A surface made mostly of loops poses a mixed chemical problem: exposed backbone groups, nonpolar side chains and charges lie close together, and a binder that displaces water from them must offer something in return. The site considered here was such a surface, on a phage tail fiber protein from Bosea sp. Root670.

The target sequence, possibly a single domain of the protein, was: MANLTSYARKKLGDHLVGHAAWTMPSPVYLALFTADPGLSGSFAAEVAGGDYARVNISAALSDADPTSGLIVNSTIITFPTPSASWGVVSHVGLCDAAAAGNLLTRQPLSVARLISSGDPFMLLEGQIQFSFA

The starting binder was an antibody Fv, with heavy (HC) and light (LC) variable domains: VH: DVQLQESGPSLVKPSQTLSLTCSVTGDSSSIKIWSWIRKFPGNRLEYMGYVADEGITRYNPSLKSRISITRDTSKNQYYLDLNSVTTEDTATYYCANHPFDYWGQGTLVTVSA VL: DIVLTQSPATLSVTPGNSVSLSCRASQSVKIVLHWYQQKSHESPRLLIKAASTRLSGIPSRFSGSGSGTDFTLSINSVETEDFGMYFCQQDRGFPYTFGGGTKLEIK

The predicted pose of the binder on its target:
Amino acid sequence: MANLTSYARKKLGDHLVGHAAWTMPSPVYLALFTADPGLSGSFAAEVAGGDYARVNISAALSDADPTSGLIVNSTIITFPTPSASWGVVSHVGLCDAAAAGNLLTRQPLSVARLISSGDPFMLLEGQIQFSFA
Amino acid sequence: DVQLQESGPSLVKPSQTLSLTCSVTGDSSSIKIWSWIRKFPGNRLEYMGYVADEGITRYNPSLKSRISITRDTSKNQYYLDLNSVTTEDTATYYCANHPFDYWGQGTLVTVSA
Amino acid sequence: DIVLTQSPATLSVTPGNSVSLSCRASQSVKIVLHWYQQKSHESPRLLIKAASTRLSGIPSRFSGSGSGTDFTLSINSVETEDFGMYFCQQDRGFPYTFGGGTKLEIK
Repeated sequence: MANLTSYARKKLGDHLVGHAAWTMPSPVYLALFTADPGLSGSFAAEVAGGDYARVNISAALSDADPTSGLIVNSTIITFPTPSASWGVVSHVGLCDAAAAGNLLTRQPLSVARLISSGDPFMLLEGQIQFSFA
Repeated sequence: DVQLQESGPSLVKPSQTLSLTCSVTGDSSSIKIWSWIRKFPGNRLEYMGYVADEGITRYNPSLKSRISITRDTSKNQYYLDLNSVTTEDTATYYCANHPFDYWGQGTLVTVSA
Repeated sequence: DIVLTQSPATLSVTPGNSVSLSCRASQSVKIVLHWYQQKSHESPRLLIKAASTRLSGIPSRFSGSGSGTDFTLSINSVETEDFGMYFCQQDRGFPYTFGGGTKLEIK
């Protein structure tokens, strides 16, 4: 809940109580940010340039645990190799499109990281987690 | 342009530690995750584990505490230590990156009394 | 562990003909399934990643398909250089696992 954007909160809430259907986002993408996108899910701080692109992570995510609801990345996630600095990446977020679209979740990285030209950004198994409690 | 090459003993006695080195040449700066894989007689492949640039390791539970994978960034080398070997550890050992598009040539290690 | 079962174990083919190699996973790996070729006295060579994405430099006669638990590597018009072992591999779940291989040999 704390990591969901306003868009995702409304869509999920209305769907759950039977008031408005929400189509499953497919595929889902991971986006990188140099500042917290916030509850509004702003893309203003999304990385741009340097061959940056969101990564389709649909196949990299586990199913939700039936008891805890926890979702993790079960595979290593690798971003394109930067051709220029992407800046200091401090947050990641789940998106419903490869470009534009809606931010569904956002969360801080455990440690913000400067991503320099030629320095691939990777997330090892379990380094991204989603929970809905 | 990256090349990997395994080196180490070809014969190890049971109960000893098997120690192998993976030497990396060329521009390895874009490679962050380094793995060891072995191929048993009969063509069965087993993923052993990896070490990432930040020092994080992950090991196949089948090897339990017998395995250690380390790196020396000053030498561009990765190491495999497999403790308490038996004849069942006889295999060709490969080093490879993740996502496994660069592999070493492999080195046959025989465990024999 | 996720078990990958490859069939057939051996596939004999006359050059110029087409073949399909099967890999079945014991549980869904979605599309996180990769194909390798290994010729005698060589290291494995990655051909296809993520079920269907051919690596740069791999001939277009190689293609992959499938998702979930059932995967296929197809080779159109097999050439003499294609004979050898073929392995599937998953890294959706740890430990990563390989199939038992399919030997492609001349008929």

Residues are numbered sequentially along each chain, not by an antibody convention; those without HC or LC belong to the target. Every structure and every effect on binding was computed, not measured.

At the start, HC Ile33, HC Tyr50, HC Ala52, HC Ile56 and HC His98 covered a nonpolar patch of Ile76, Met122 and Leu124. Salt bridges joined HC Lys32 to Asp119, HC Arg58 to Glu125, and LC Lys30 to Asp63. This design was the first running best.

The first mutant combined HC Ser29→His, HC Lys32→Arg and HC His98→Tyr. In terms of predicted binding, it was an improvement over the running best. In CDR-H1, HC Arg32 kept the salt bridge to Asp119, leaned on Pro120 instead of Met122, and avoided the lysine's close approach to the like-charged Arg113. HC His29 brushed Gly118 through Pro120, while HC Tyr98, in CDR-H3, lay against Ile76 as histidine had. Arginine's flat, charged tip may have suited a carboxylate beside a proline ring, but no edit could be credited alone. All three were carried forward.

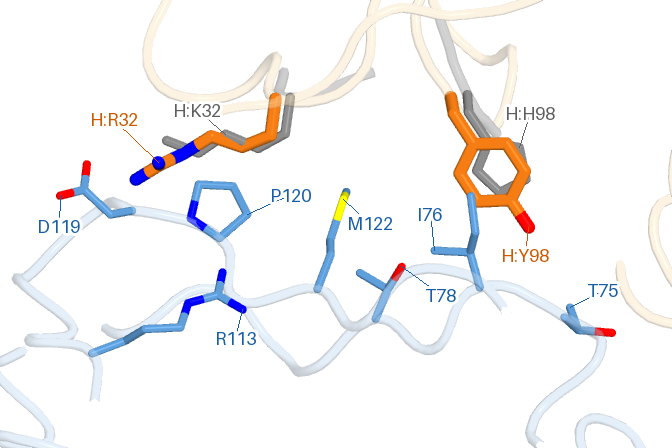
HC Lys32→Arg and HC His98→Tyr near Ile76, Asp119 and Pro120, with old side chains gray, new ones orange and target residues blue. Each close-up shows one of several predicted models, with close polar atoms joined by dashes; the text counts only contacts that most of the models share.

With HC Arg32→Ile, HC Ile33→Ala and LC Arg92→Leu, the modelled interaction with the target suffered badly. No reliable pose emerged, so only the old contacts could guide an explanation. Isoleucine could not pair with Asp119, alanine offered the nonpolar patch little, and leucine lacked the donors with which LC Arg92, in CDR-L3, could bond to the backbone of Ala59 and Leu61.

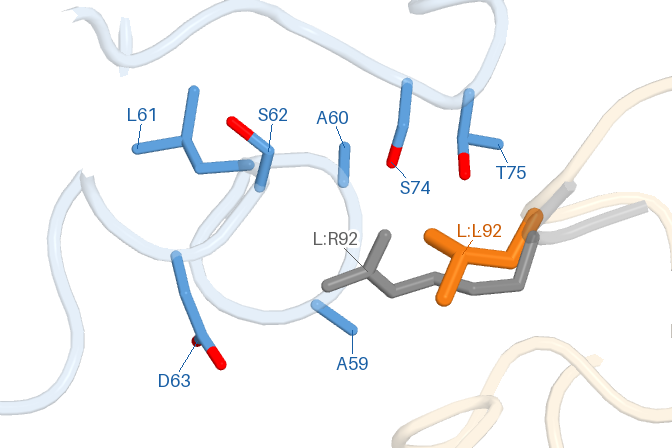
LC Arg92→Leu, overlaid on the earlier pose, near Ala59, Leu61 and Ser74.

The computed binding call for HC Arg32→Trp, LC Lys30→Tyr and LC Asp91→Leu was a large loss. The complex could not be placed with confidence. Aromatic rings had replaced the positive partners of both Asp119 and Asp63, probably leaving those acids uncompensated.

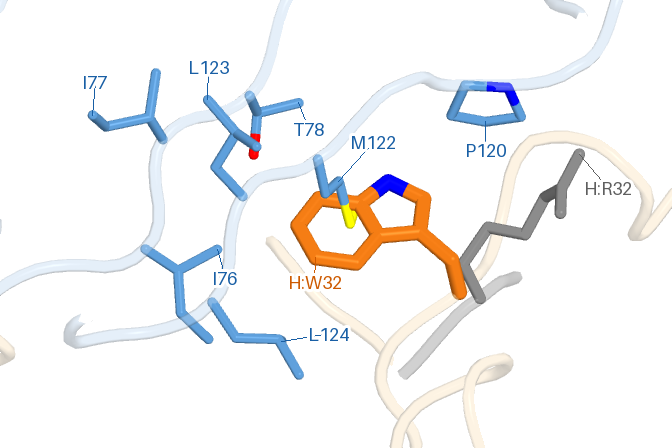
HC Arg32→Trp, overlaid on the earlier pose, near Ile76, Pro120 and Met122.

For predicted binding, HC Arg58→Lys with LC Lys30→Arg and LC Val32→Asn was a long step backward from the running best. HC Lys58, in CDR-H2, only grazed Glu125, and that salt bridge disappeared. In CDR-L1, LC Arg30 still paired with Asp63 and reached the Ser58 backbone, while LC Asn32 bonded to the Ala59 backbone. Hydrogen bonds from CDR-L3 to Ser74 and Thr75 were lost, however. The new bonds apparently did not repay the broken ones.

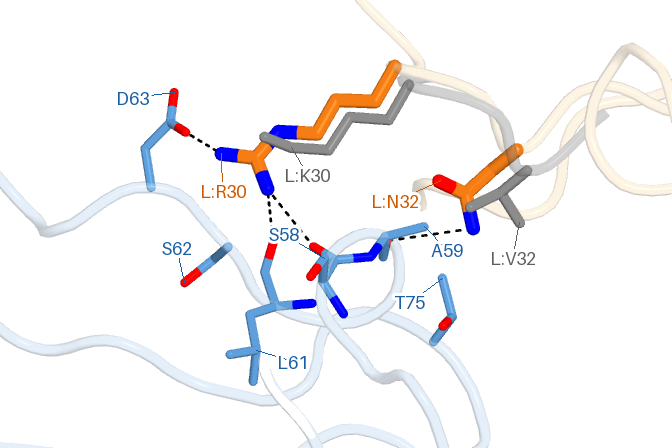
LC Lys30→Arg and LC Val32→Asn near Ser58, Ala59 and Asp63.

The interaction between the target and the HC Ile33→Val, HC Tyr50→Trp, LC Asp91→Asn variant was predicted to suffer greatly, and its pose was uncertain. Valine shortened the side chain touching Ile76, Met122 and Leu124. Tryptophan added bulk and removed the hydroxyl with which HC Tyr50 could bond to Glu125. Either might have spoiled a close fit.

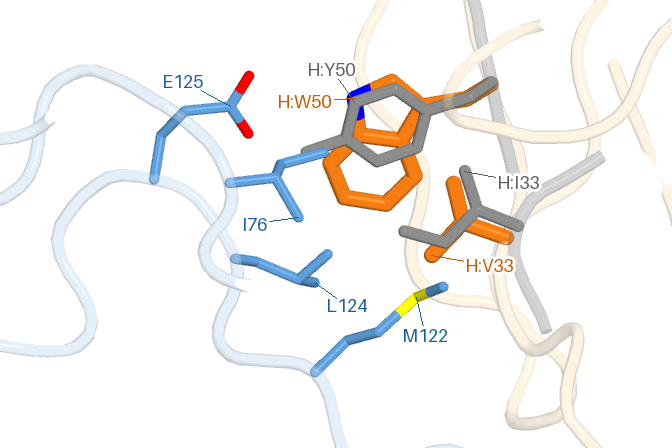
HC Tyr50→Trp and HC Ile33→Val, overlaid on the earlier pose, near Ile76, Met122, Leu124 and Glu125.

The predicted binding call for LC Ile31→Thr, LC Val32→Asn and LC Asp91→Tyr was a gain. Valine had merely rested against Ala59, whereas LC Asn32 hydrogen-bonded to its backbone and also touched Thr75. LC Tyr91 traded a backbone hydrogen bond to Thr75 for close packing against it. LC Thr31 remained peripheral, and LC Arg92 lost its hydrogen bonds to Ser74. The same asparagine had appeared in a losing mutant, so its companions mattered. All three edits entered the running best.

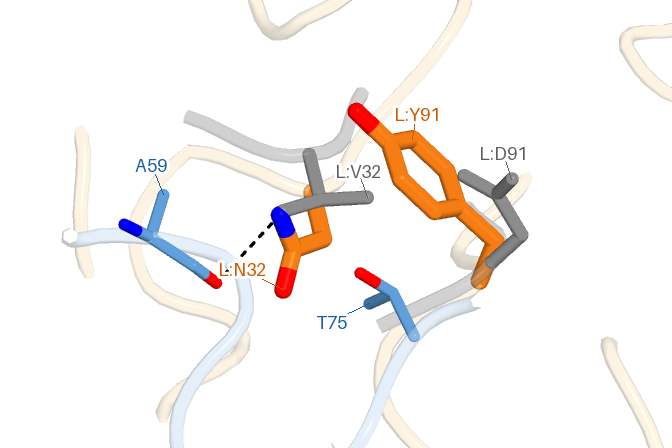
LC Val32→Asn and LC Asp91→Tyr beside Ala59 and Thr75.

In terms of modelled binding, HC Arg32→Glu, HC Tyr98→Lys and LC Arg92→Leu together were a major step backward, yielding no trustworthy pose. Glutamate would have faced Asp119 with a like charge, lysine would have brought a charge to nonpolar Ile76, and leucine again removed the arginine's hydrogen-bond donors.

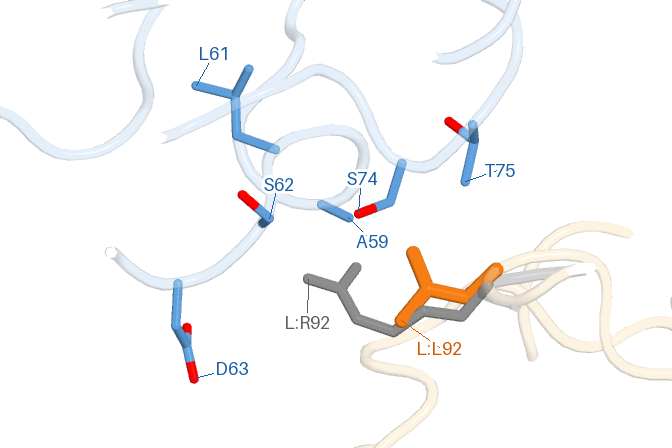
LC Arg92→Leu, overlaid on the earlier pose, near Ala59, Leu61 and Asp63.

In the mutant bearing HC His29→Leu, HC Ser30→Phe and LC Thr31→Trp, the computed interaction suffered heavily. HC His29 had by now been bonding to the Gly118 backbone, which leucine's side chain could not do, and HC Phe30 only skimmed Pro120 and Met122. LC Trp31 settled against Ser58 and Ala59, but neighboring LC Asn32 lost its hold on Ala59 and Thr75. Nonpolar bulk at the rim seemed a poor exchange for hydrogen bonds.

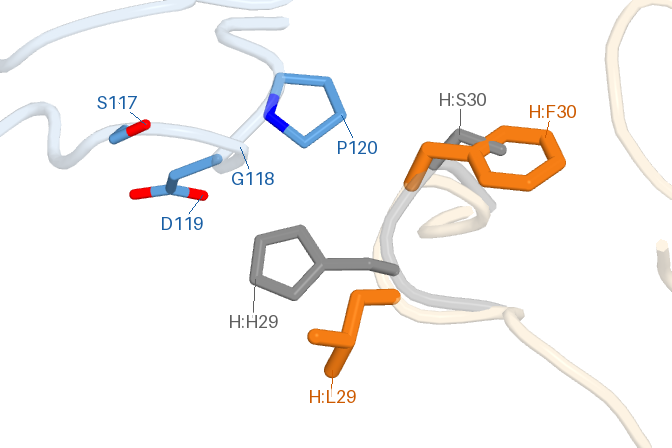
HC His29→Leu and HC Ser30→Phe along the loop from Ser117 to Pro120.

The binding call for HC Tyr50→Trp, HC Glu54→Asp and HC Tyr98→Lys was a large predicted loss. The pose was unresolved, but both tyrosines that had covered Ile76 were gone. HC Glu54 had also been forming a salt bridge with Arg113, which the shorter aspartate may have been unable to reach.

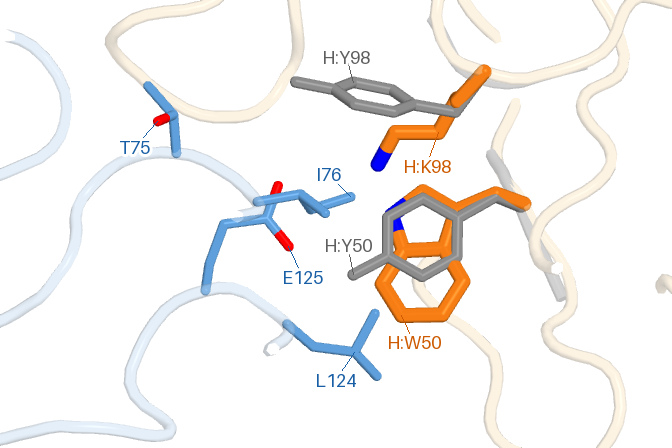
HC Tyr50→Trp and HC Tyr98→Lys, overlaid on the earlier pose, near Ile76, Leu124 and Glu125.

The next mutant restored two starting residues, through HC Arg32→Lys and HC Tyr98→His, and added HC Phe100→Leu. Its predicted binding fell far behind the running best. HC Lys32 still paired with Asp119 and HC His98 still met Ile76, yet the pose shifted and LC Asn32 left Thr75. HC position 100 had no steady target contact with either residue, so any effect there was presumably indirect, perhaps through the support of CDR-H3.

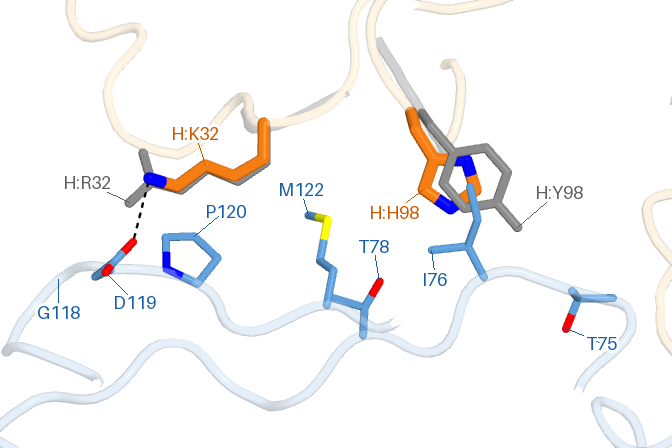
HC Arg32→Lys and HC Tyr98→His near Ile76, Asp119, Pro120 and Met122.

With HC Ser30→Arg, LC Asn32→Pro and LC Tyr91→Trp, the expected interaction suffered severely, and no dependable pose was found. HC Ser30 had no steady contact to lose. Proline, however, removed the amide suited to the Ala59 backbone and could have distorted CDR-L1, while tryptophan may have crowded Thr75.

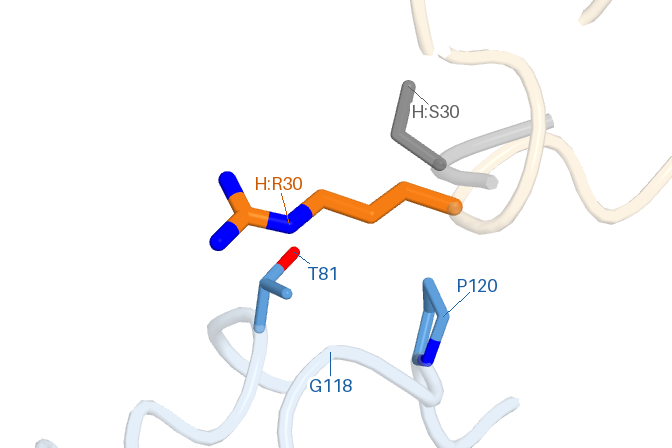
HC Ser30→Arg, overlaid on the earlier pose, near Thr81, Gly118 and Pro120.

For HC Trp34→Val, HC Asp101→Lys and LC Phe94→Asn, the computed binding call was a gain. Neither HC position touched the target steadily before or after, and LC Asn94 gave up the phenylalanine's faint contact with Glu125. The contacts did not explain this result. The mutant became the running best, with all three edits.

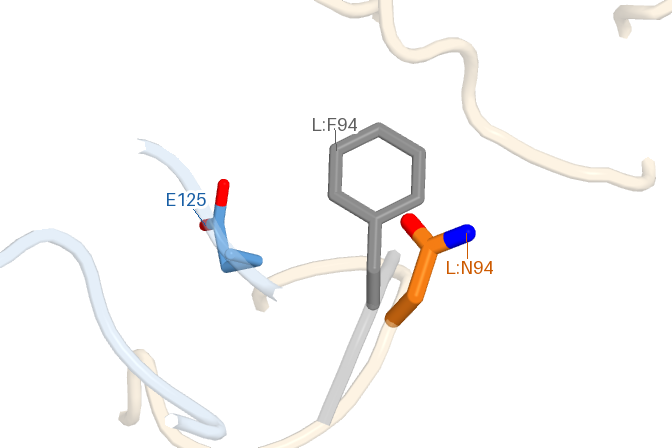
LC Phe94→Asn in the vicinity of Glu125.

In terms of predicted binding, HC Arg32→Lys, HC Ile33→Pro and LC Asn32→Ser made a large step backward, with no credible pose. Lysine had paired with Asp119 in earlier models, so a missing charge was not the issue. Proline may have bent CDR-H1 while uncovering the nonpolar patch, and serine may have been too short to reach Ala59.

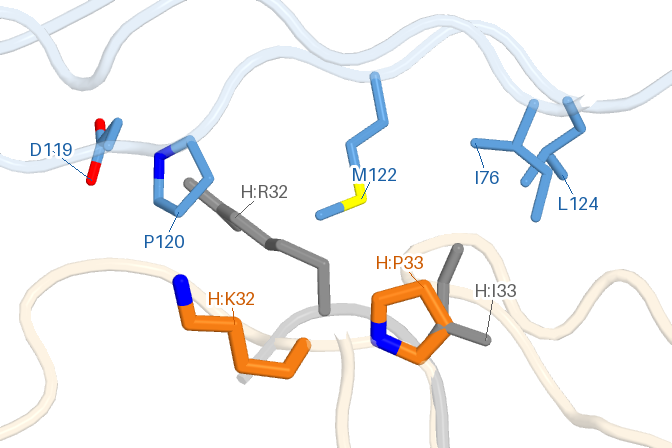
HC Arg32→Lys and HC Ile33→Pro, overlaid on the earlier pose, near Ile76, Asp119, Met122 and Leu124.

The modelled interaction between the target and the HC His29→Pro, HC Ser30→Asn, HC Tyr50→Glu variant suffered greatly. Its placement was uncertain. Proline could not supply the hydrogen bond that HC His29 now made to Asp119, and glutamate would have swapped a ring covering Ile76 and Leu124 for a charge likely to repel Glu125.

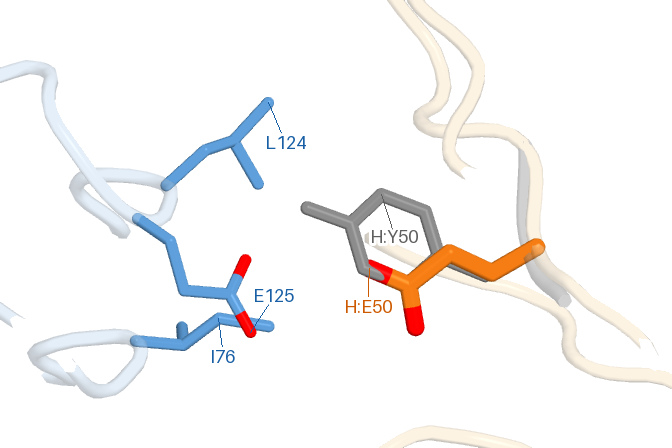
HC Tyr50→Glu, overlaid on the earlier pose, near Ile76, Leu124 and Glu125.

The call for HC His29→Asn, HC Ser30→Leu and HC Tyr98→Asn was a steep loss in predicted binding, again without a settled pose. Asparagine could in principle bond to Asp119 from HC position 29, though with different geometry. At HC position 98, its small polar amide was probably poor cover for Ile76.

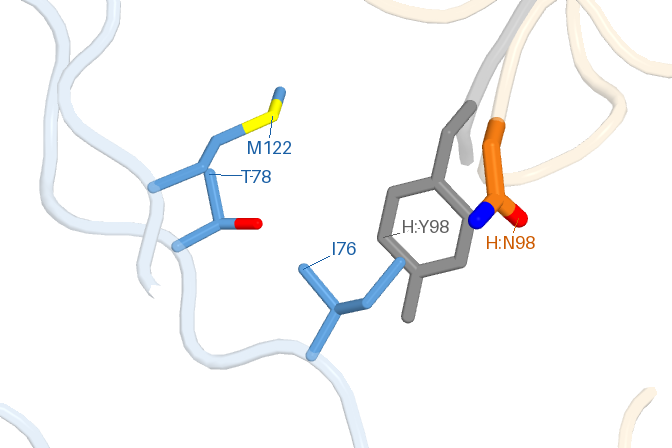
HC Tyr98→Asn, overlaid on the earlier pose, near Ile76, Thr78 and Met122.

In computed binding, the mutant with HC Arg58→Gly, LC Lys30→Pro and LC Arg92→Tyr was a long step back from the running best. The salt bridges to Glu125 and Asp63 vanished, along with the bonds to the Ala59 and Leu61 backbone. The binder moved: LC Pro30 met Pro80, LC Tyr92 lay along Thr78, Phe79 and Pro80, and even the unedited HC Arg32 parted from Asp119. The replaced basic residues had probably helped hold the Fv in register.

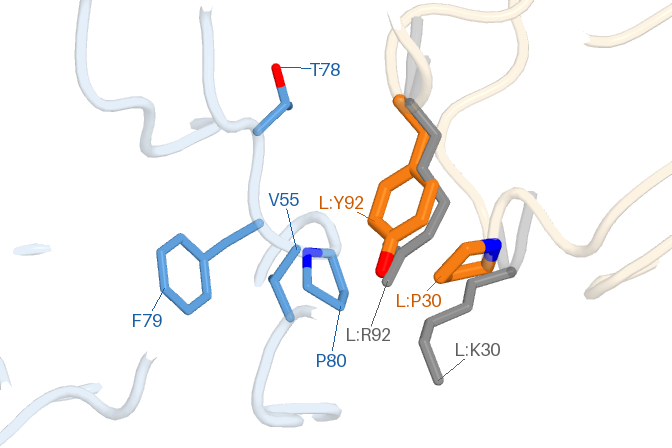
LC Arg92→Tyr and LC Lys30→Pro near Thr78, Phe79 and Pro80, with the old binder overlaid on the new pose.

With HC Arg58→Lys, HC Tyr98→Phe and LC Tyr91→His, the predicted interaction suffered sharply. This time HC Lys58 kept the salt bridge to Glu125, and HC Phe98 still lay against Ile76. The visible change was at LC position 91, where histidine only brushed Ser74 and Thr75. Looser packing there may have contributed, but the contacts hardly accounted for so large a drop.

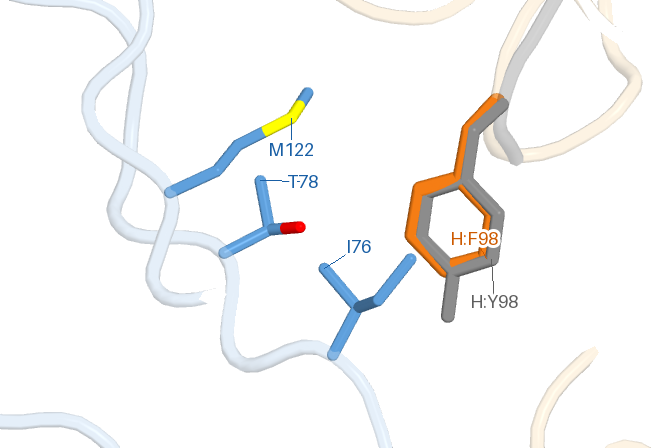
HC Tyr98→Phe beside Ile76, Thr78 and Met122.

The overall best carried HC Ser29→His, HC Lys32→Arg, HC Trp34→Val, HC His98→Tyr and HC Asp101→Lys, together with LC Ile31→Thr, LC Val32→Asn, LC Asp91→Tyr and LC Phe94→Asn. It was predicted to bind far better than the start, with a confidently modelled interface, although HC Arg32 now lay close to the like-charged Arg113.

Its sequence was: VH: DVQLQESGPSLVKPSQTLSLTCSVTGDSHSIRIVSWIRKFPGNRLEYMGYVADEGITRYNPSLKSRISITRDTSKNQYYLDLNSVTTEDTATYYCANYPFKYWGQGTLVTVSA VL: DIVLTQSPATLSVTPGNSVSLSCRASQSVKTNLHWYQQKSHESPRLLIKAASTRLSGIPSRFSGSGSGTDFTLSINSVETEDFGMYFCQQYRGNPYTFGGGTKLEIK

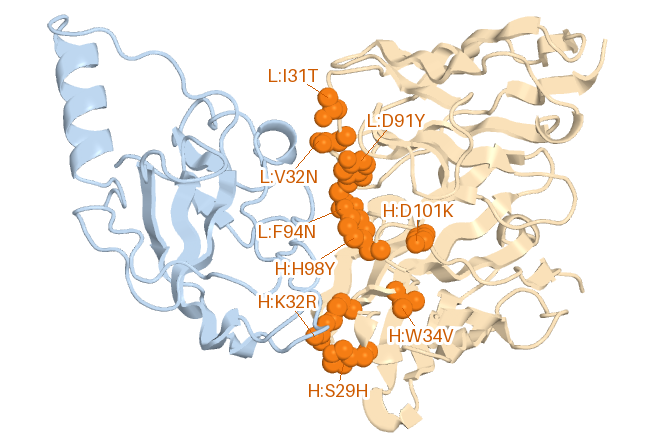
The whole final complex, with the target pale blue, the binder pale orange and side chains that differ from the start as orange spheres.

Because edits always came in groups, the lessons concerned combinations more than single residues. The predictions favored a fitted nonpolar center, with HC Ile33, HC Tyr50, HC Ala52, HC Ile56 and HC Tyr98 covering Ile76, Met122 and Leu124. Around it they favored a positive partner for each acid: HC Arg32 for Asp119, HC Arg58 for Glu125 and LC Lys30 for Asp63, supported by hydrogen bonds from HC His29 to Asp119 and from HC Tyr50 and LC Tyr96 to Glu125. The exposed backbone of Ala59 and Leu61 was best met by polar donors, LC Asn32 and LC Arg92, and Thr75 by the ring of LC Tyr91.

The predictions disfavored mutants that removed or reversed those positive charges, put charged or small polar groups against Ile76, shrank HC Ile33, enlarged HC Tyr50, or introduced proline into the contacting loops. Even sets of conservative swaps fared poorly, suggesting that this target asked for the shape and reach of each side chain as well as its chemical class.